Student: What surface does this minibinder cover on its target, a cupin type-2 domain-containing protein?

The target sequence is: MATTARASVQHEDEQVRVTRWDFEPGARTGRHAHEYAYVVVPVVDGRISAIAPDGSVTESHLRAGESYARPAGAEHDVVNGGSSWLAFVEIELKGAPATATTPTPAPVPPGP

The starting binder is: MTEEEILEALSPEDREIYEGMSDAQKDAYIALRRLSPGNPALDRLFIEMLGRLSPETARAIFRVLMEVLEERR

Folding the sequences together gives this model.
Amino acid sequence: MATTARASVQHEDEQVRVTRWDFEPGARTGRHAHEYAYVVVPVVDGRISAIAPDGSVTESHLRAGESYARPAGAEHDVVNGGSSWLAFVEIELKGAPATATTPTPAPVPPGP
Amino acid sequence: MTEEEILEALSPEDREIYEGMSDAQKDAYIALRRLSPGNPALDRLFIEMLGRLSPETARAIFRVLMEVLEERR
Repeated sequence: MATTARASVQHEDEQVRVTRWDFEPGARTGRHAHEYAYVVVPVVDGRISAIAPDGSVTESHLRAGESYARPAGAEHDVVNGGSSWLAFVEIELKGAPATATTPTPAPVPPGP
Repeated sequence: MTEEEILEALSPEDREIYEGMSDAQKDAYIALRRLSPGNPALDRLFIEMLGRLSPETARAIFRVLMEVLEERR
């Protein structure tokens, strides 16, 4: 049975939103779009699958100590494809929208 | 990786920007760098990002990142 990933906002102000995401195996964010550019800081090593709206799947390996940045605008459902608990911190940067498109705000911050 | 090693890896231009940052911004940068691969483009992005943040925001990011570092052992 699939479960929903848990988002816990660690800090939010006018400049940033910092969210910790925790995933049991198979948990997923649900389909969402990234309103802001963001930095992902993995807490542990793990494997995610990002499912695009057209159904295509991109698998990525997260590694603790290998943070990365992404532009705004991605739309996907992110799934823990591994067999262990997965977590990362996401830092959204409110000062620099990367696209002309404004996505509908999500009730919780999007994942990677 | 030590703070000294992180700073020695910065280009002269990036090092000058770092030295002009507030203590809170510097702390957040070092913590983020310890959680990141070292390369010049990412270093520049982090320095520019953190250099725009208020001290209060930088401290908040620092605390969250230190918690992550502690979780890694």

Tutor: It covers a largely hydrophobic face of strands, including target V18, V39, V41 and I91, bordered by loops carrying D13 and Q15 in one place and G65 to S67 in another. All structures here are models, and every verdict on binding is a prediction drawn from them rather than a measurement.

Student: The first mutant combines N39S and V64I. Binder N39 has no stable target contact, while V64, in helix 5, rests on target V18 and V89. What happens?

Tutor: It is predicted to bind better and becomes the working design. I64 meets target Q10 and V18, while S39 stays free. The larger side chain may fit better, though neither mutation is tested alone.

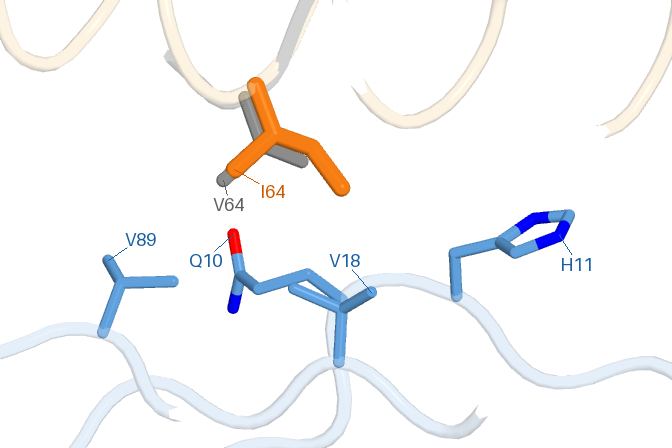
V64I beside target Q10, V18 and V89, with the old side chain gray, the new one orange and target residues blue. Dashes in these pictures mark polar contacts in a single prediction; the text goes by what most predictions agree on, which may be fewer bonds.

Student: What about L35Y with P37Y? Binder L35 touches target V41 and hydrogen-bonds through its backbone to E66 and S67, and P37 lies against target E66.

Tutor: That is a large predicted loss. Y35 contacts target V41 and G65 but loses those hydrogen bonds, and Y37 only grazes the loop. One or both rings probably disrupt the close backbone pairing.

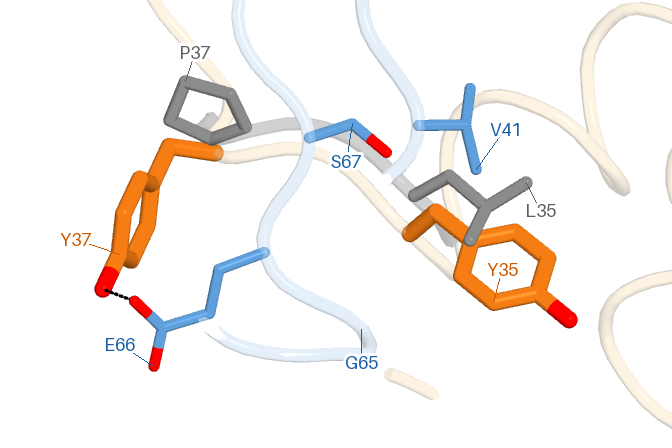
L35Y and P37Y near target V41 and G65 to S67, with the old binder laid onto the new pose.

Student: Binder L32, in helix 3, just brushes target V41 and S67. How does L32F fare?

Tutor: It is predicted to bind worse. F32 does settle against target S67, so closer contact alone is evidently not enough.

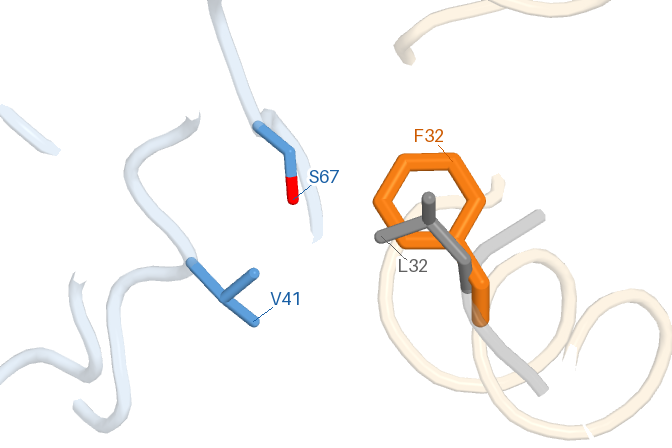
L32F beside target V41 and S67.

Student: And L32S, making that lightly touching leucine small and polar?

Tutor: Also a predicted loss. S32 has no lasting contact, and binder I61 comes off target V16. Leucine may help position neighboring side chains.

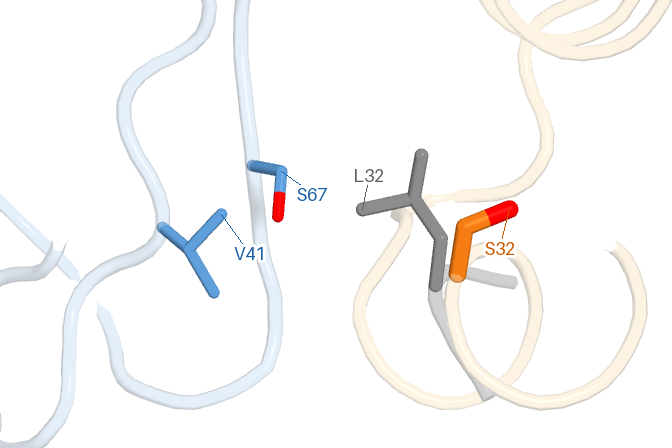
L32S with target V41 and S67.

Student: Suppose L32Y comes with P37A, replacing the proline against target E66?

Tutor: The pair is predicted to impair binding. Y32 leans on target S67 and A37 makes a backbone hydrogen bond with G65, but binder L35 leaves target V41. That lost hydrophobic contact may outweigh the additions.

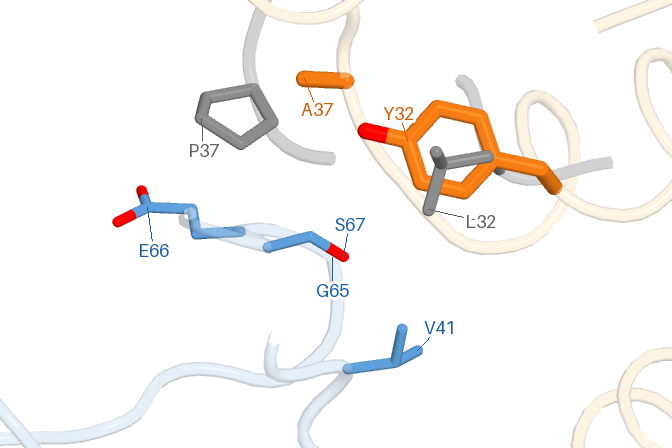
L32Y and P37A near target V41 and G65 to S67.

Student: I64G removes the side chain touching target Q10 and V18. What follows?

Tutor: A large predicted loss, with no reliable placement of the binder. Glycine probably leaves a gap, and its flexibility may weaken helix 5.

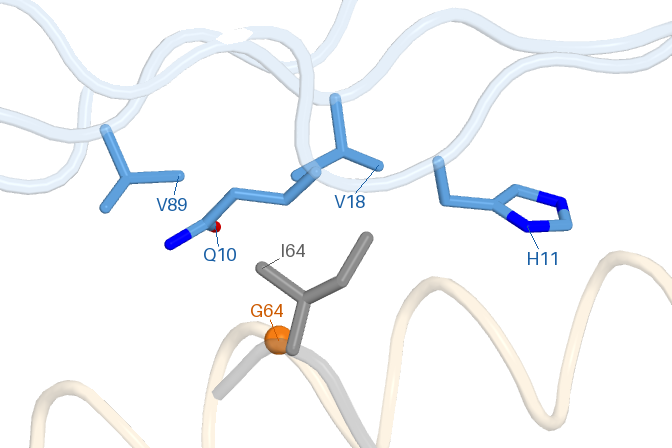
I64G beside target Q10, V18 and V89.

Student: What if L32R puts a charge where leucine skims target V41 and S67?

Tutor: The mutant is predicted to bind worse. R32 hardly reaches S67, while binder L35 and I61 lose target V41 and V16, respectively. This again suggests that position 32 influences packing elsewhere.

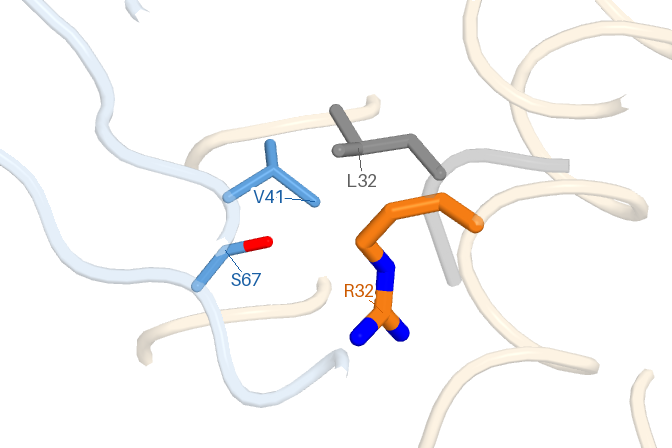
L32R near target V41 and S67.

Student: Binder E71, in helix 5, forms a salt bridge with target R20 and touches V43. What does E71D do?

Tutor: Predicted binding is about the same, so E71 stays. The shorter aspartate keeps the salt bridge but gives up V43, suggesting that this contact adds little.

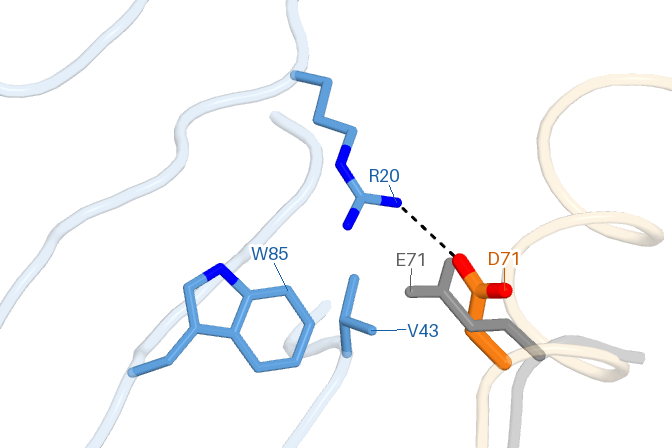
E71D with target R20, V43 and W85.

Student: In helix 4, binder L45 makes only glancing contact with target A69. How about L45F?

Tutor: It gives a predicted gain and joins the working design. F45 sits against target A69 and L93, where its broad ring likely covers hydrophobic surface that leucine scarcely reaches.

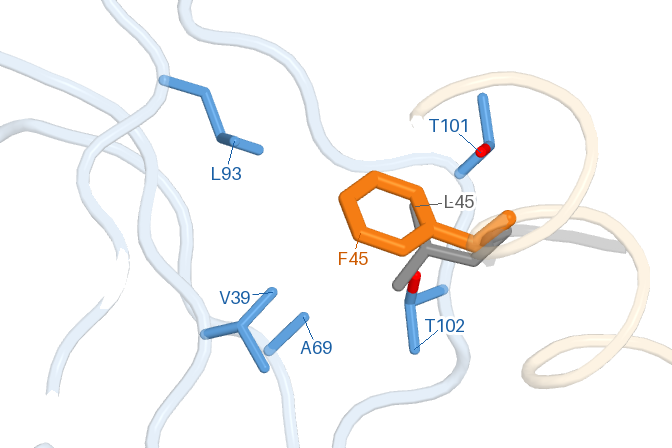
L45F beside target V39, A69 and L93.

Student: What does I64S do to the position resting on target Q10 and V18?

Tutor: It leaves predicted binding essentially unchanged, and I64 is retained. S64 hydrogen-bonds to target Q10, and binder L53 picks up target V16. These may offset the lost packing, whereas glycine has no side chain to offer such a bond.

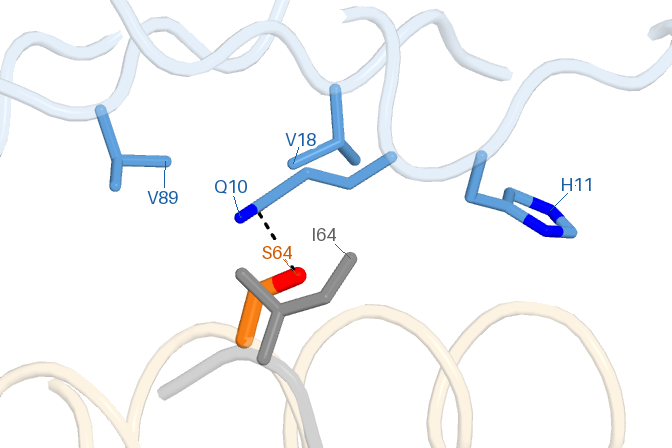
I64S near target Q10, V18 and V89.

Student: Consider P37R with E71Q, changing the binder's contacts with target E66 and with R20 and V43.

Tutor: The prediction hardly moves, and neither is kept. R37 still touches E66 and adds a backbone bond to target G65. Q71 retains V43 and hydrogen-bonds to R20, so a neutral partner appears able to replace the salt bridge.

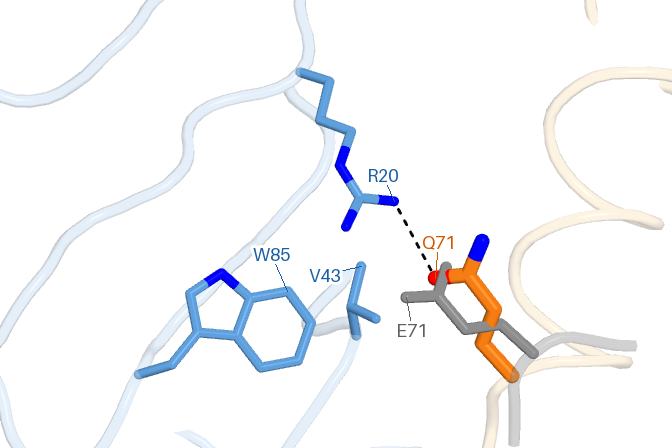
E71Q beside target R20, V43 and W85.

Student: Binder A41, in helix 4, has no consistent target partner. Does A41S matter?

Tutor: No real change is predicted, so alanine stays. S41 merely skims target P103 to A106, probably too lightly to count.

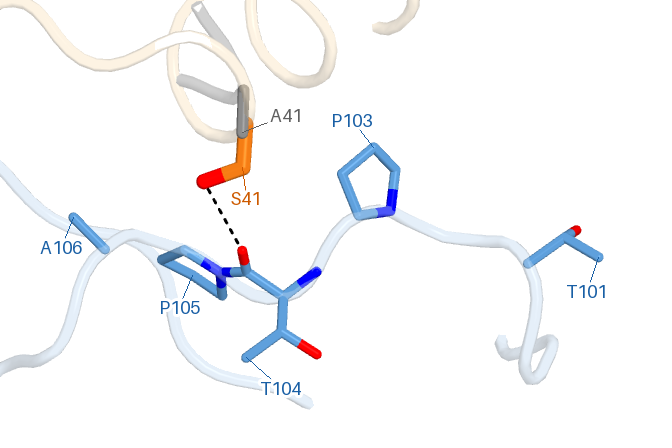
A41S near target P103 to A106.

Student: In helix 5, binder T57 hydrogen-bonds to target D13 and Q15 and nestles against D13 and V16, while A60 touches target H11. What about T57E with A60Q?

Tutor: This mutant is predicted to bind far worse. No dependable bound arrangement emerges, so its contacts are unknown. Glutamate may repel D13, and either longer side chain could crowd the site.

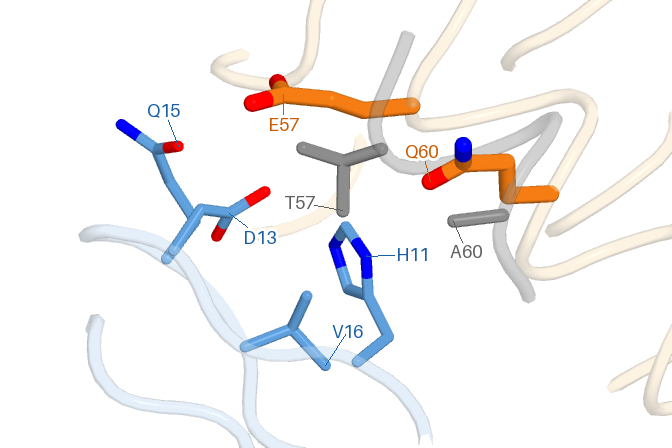
T57E and A60Q with target H11, D13, Q15 and V16.

Student: And F45T, replacing the ring on target A69 and L93?

Tutor: That is predicted to impair binding. T45 only grazes A69. Binder residues 36 to 38 gain contacts with target G65 and S67, but binder L35 loses its backbone bonds. Removing the ring seems to shift how the binder sits.

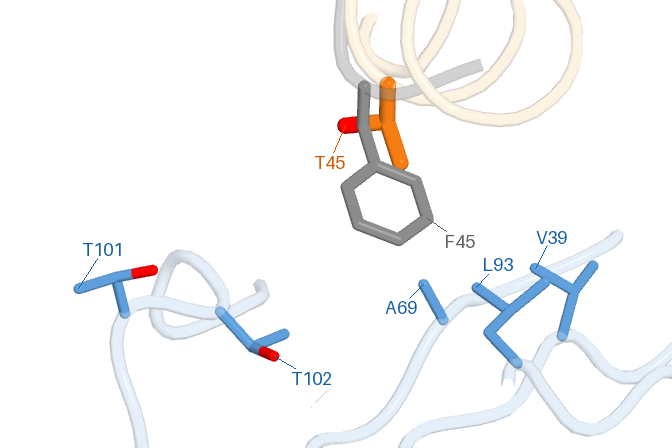
F45T near target V39, A69 and L93.

Student: How does E71N affect the partner of target R20 and V43?

Tutor: Predicted binding holds about level, and E71 remains. N71 has no persistent target contact, which suggests that even the link to R20 is dispensable.

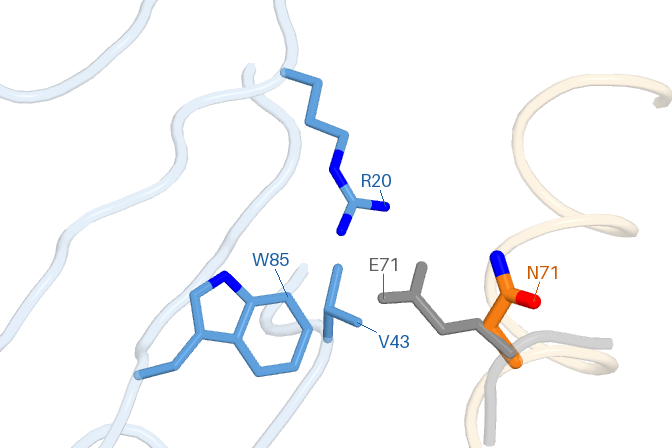
E71N with target R20, V43 and W85.

Student: T57K puts a positive charge where threonine bonds to target D13 and Q15. What is the result?

Tutor: A large predicted loss, leaving the binder without a trustworthy modeled position. Since mutants with either charge fare badly, threonine's compact shape and hydrogen bonding probably matter more than complementing the charge of D13.

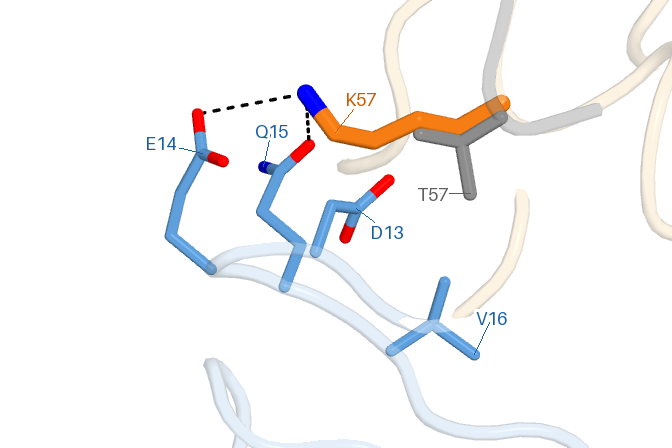
T57K beside target D13, Q15 and V16.

Student: What about L32V with R72P? Binder L32 brushes target V41 and S67, and R72, near the end of helix 5, lies on target A64.

Tutor: Together they are predicted to be neutral, and neither is adopted. Neither new residue holds a target contact, but binder R73 takes over A64, and F45 replaces M49 against target V39. Those shifts may compensate, and proline may do little harm so near the terminus.

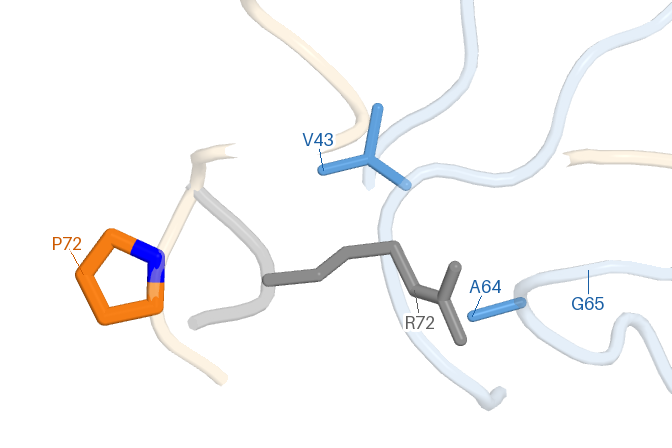
R72P near target V43, A64 and G65.

Student: And if R72Q replaces that arginine on target A64?

Tutor: It is predicted to improve binding and enters the working design. Q72 hydrogen-bonds to the backbone of target P42 and V43. Its amide, able to donate and accept hydrogen bonds, likely secures this helix end.

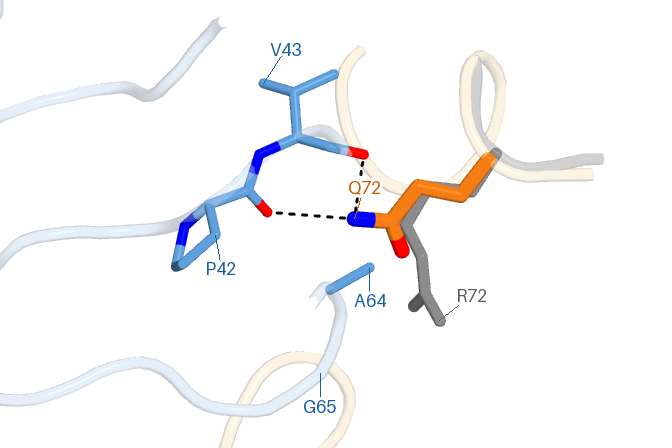
R72Q with target P42, V43 and A64.

Student: Binder R52, in helix 4, bonds through its backbone to target Q15. What does reversing its charge with R52D do?

Tutor: There is little predicted difference, so R52 stays. D52 makes the same backbone bond, which presumably explains the tolerance.

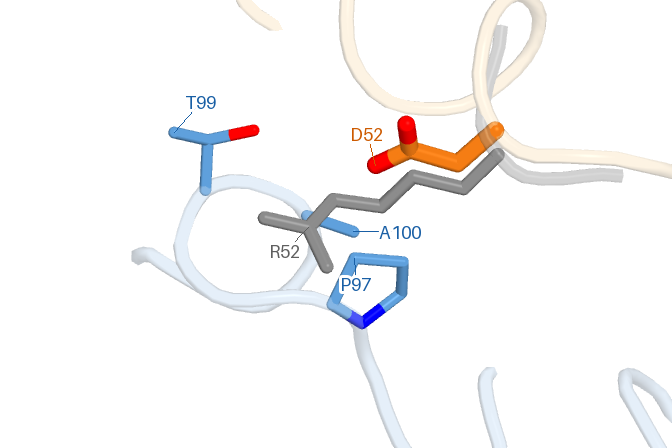
R52D near target P97, T99 and A100.

Student: Which design comes out best overall?

Tutor: The working design carrying N39S, L45F, V64I and R72Q. It is predicted to bind far better than the start, with a confidently modeled interface.

Its sequence is: MTEEEILEALSPEDREIYEGMSDAQKDAYIALRRLSPGSPALDRFFIEMLGRLSPETARAIFRILMEVLEEQR

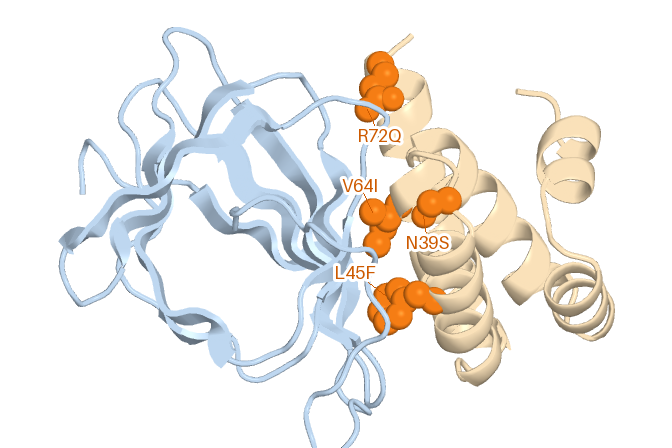
The final complex, with the target pale blue, the binder pale orange and side chains that differ from the start as orange spheres.

Student: So what does this target want from a binder?

Tutor: The predictions favor hydrophobic coverage of the strands, with well-placed hydrogen bonds around it. An aromatic ring at binder position 45 suits target A69 and L93, and in the final model also reaches T102 and P103. Binder F46, M49, I61, L65 and V68 cover more of that face, though no mutant tests them.

At the edges, they favor a compact threonine at binder position 57 for target D13 and Q15, glutamine at 72 for the backbone of target P42 and V43, and leucine at 35 with its backbone paired to target E66 and S67. Position 64 accepts isoleucine for packing or serine for hydrogen bonding. Binder positions 41, 52 and 71 tolerate the substitutions tried.

The predictions argue against long charged residues at 57, glycine at 64, threonine at 45 and tyrosines at 35 and 37 together. Position 32 is best left aliphatic, as mutants with aromatic, polar or charged residues there all bring predicted losses, despite how lightly leucine touches the target.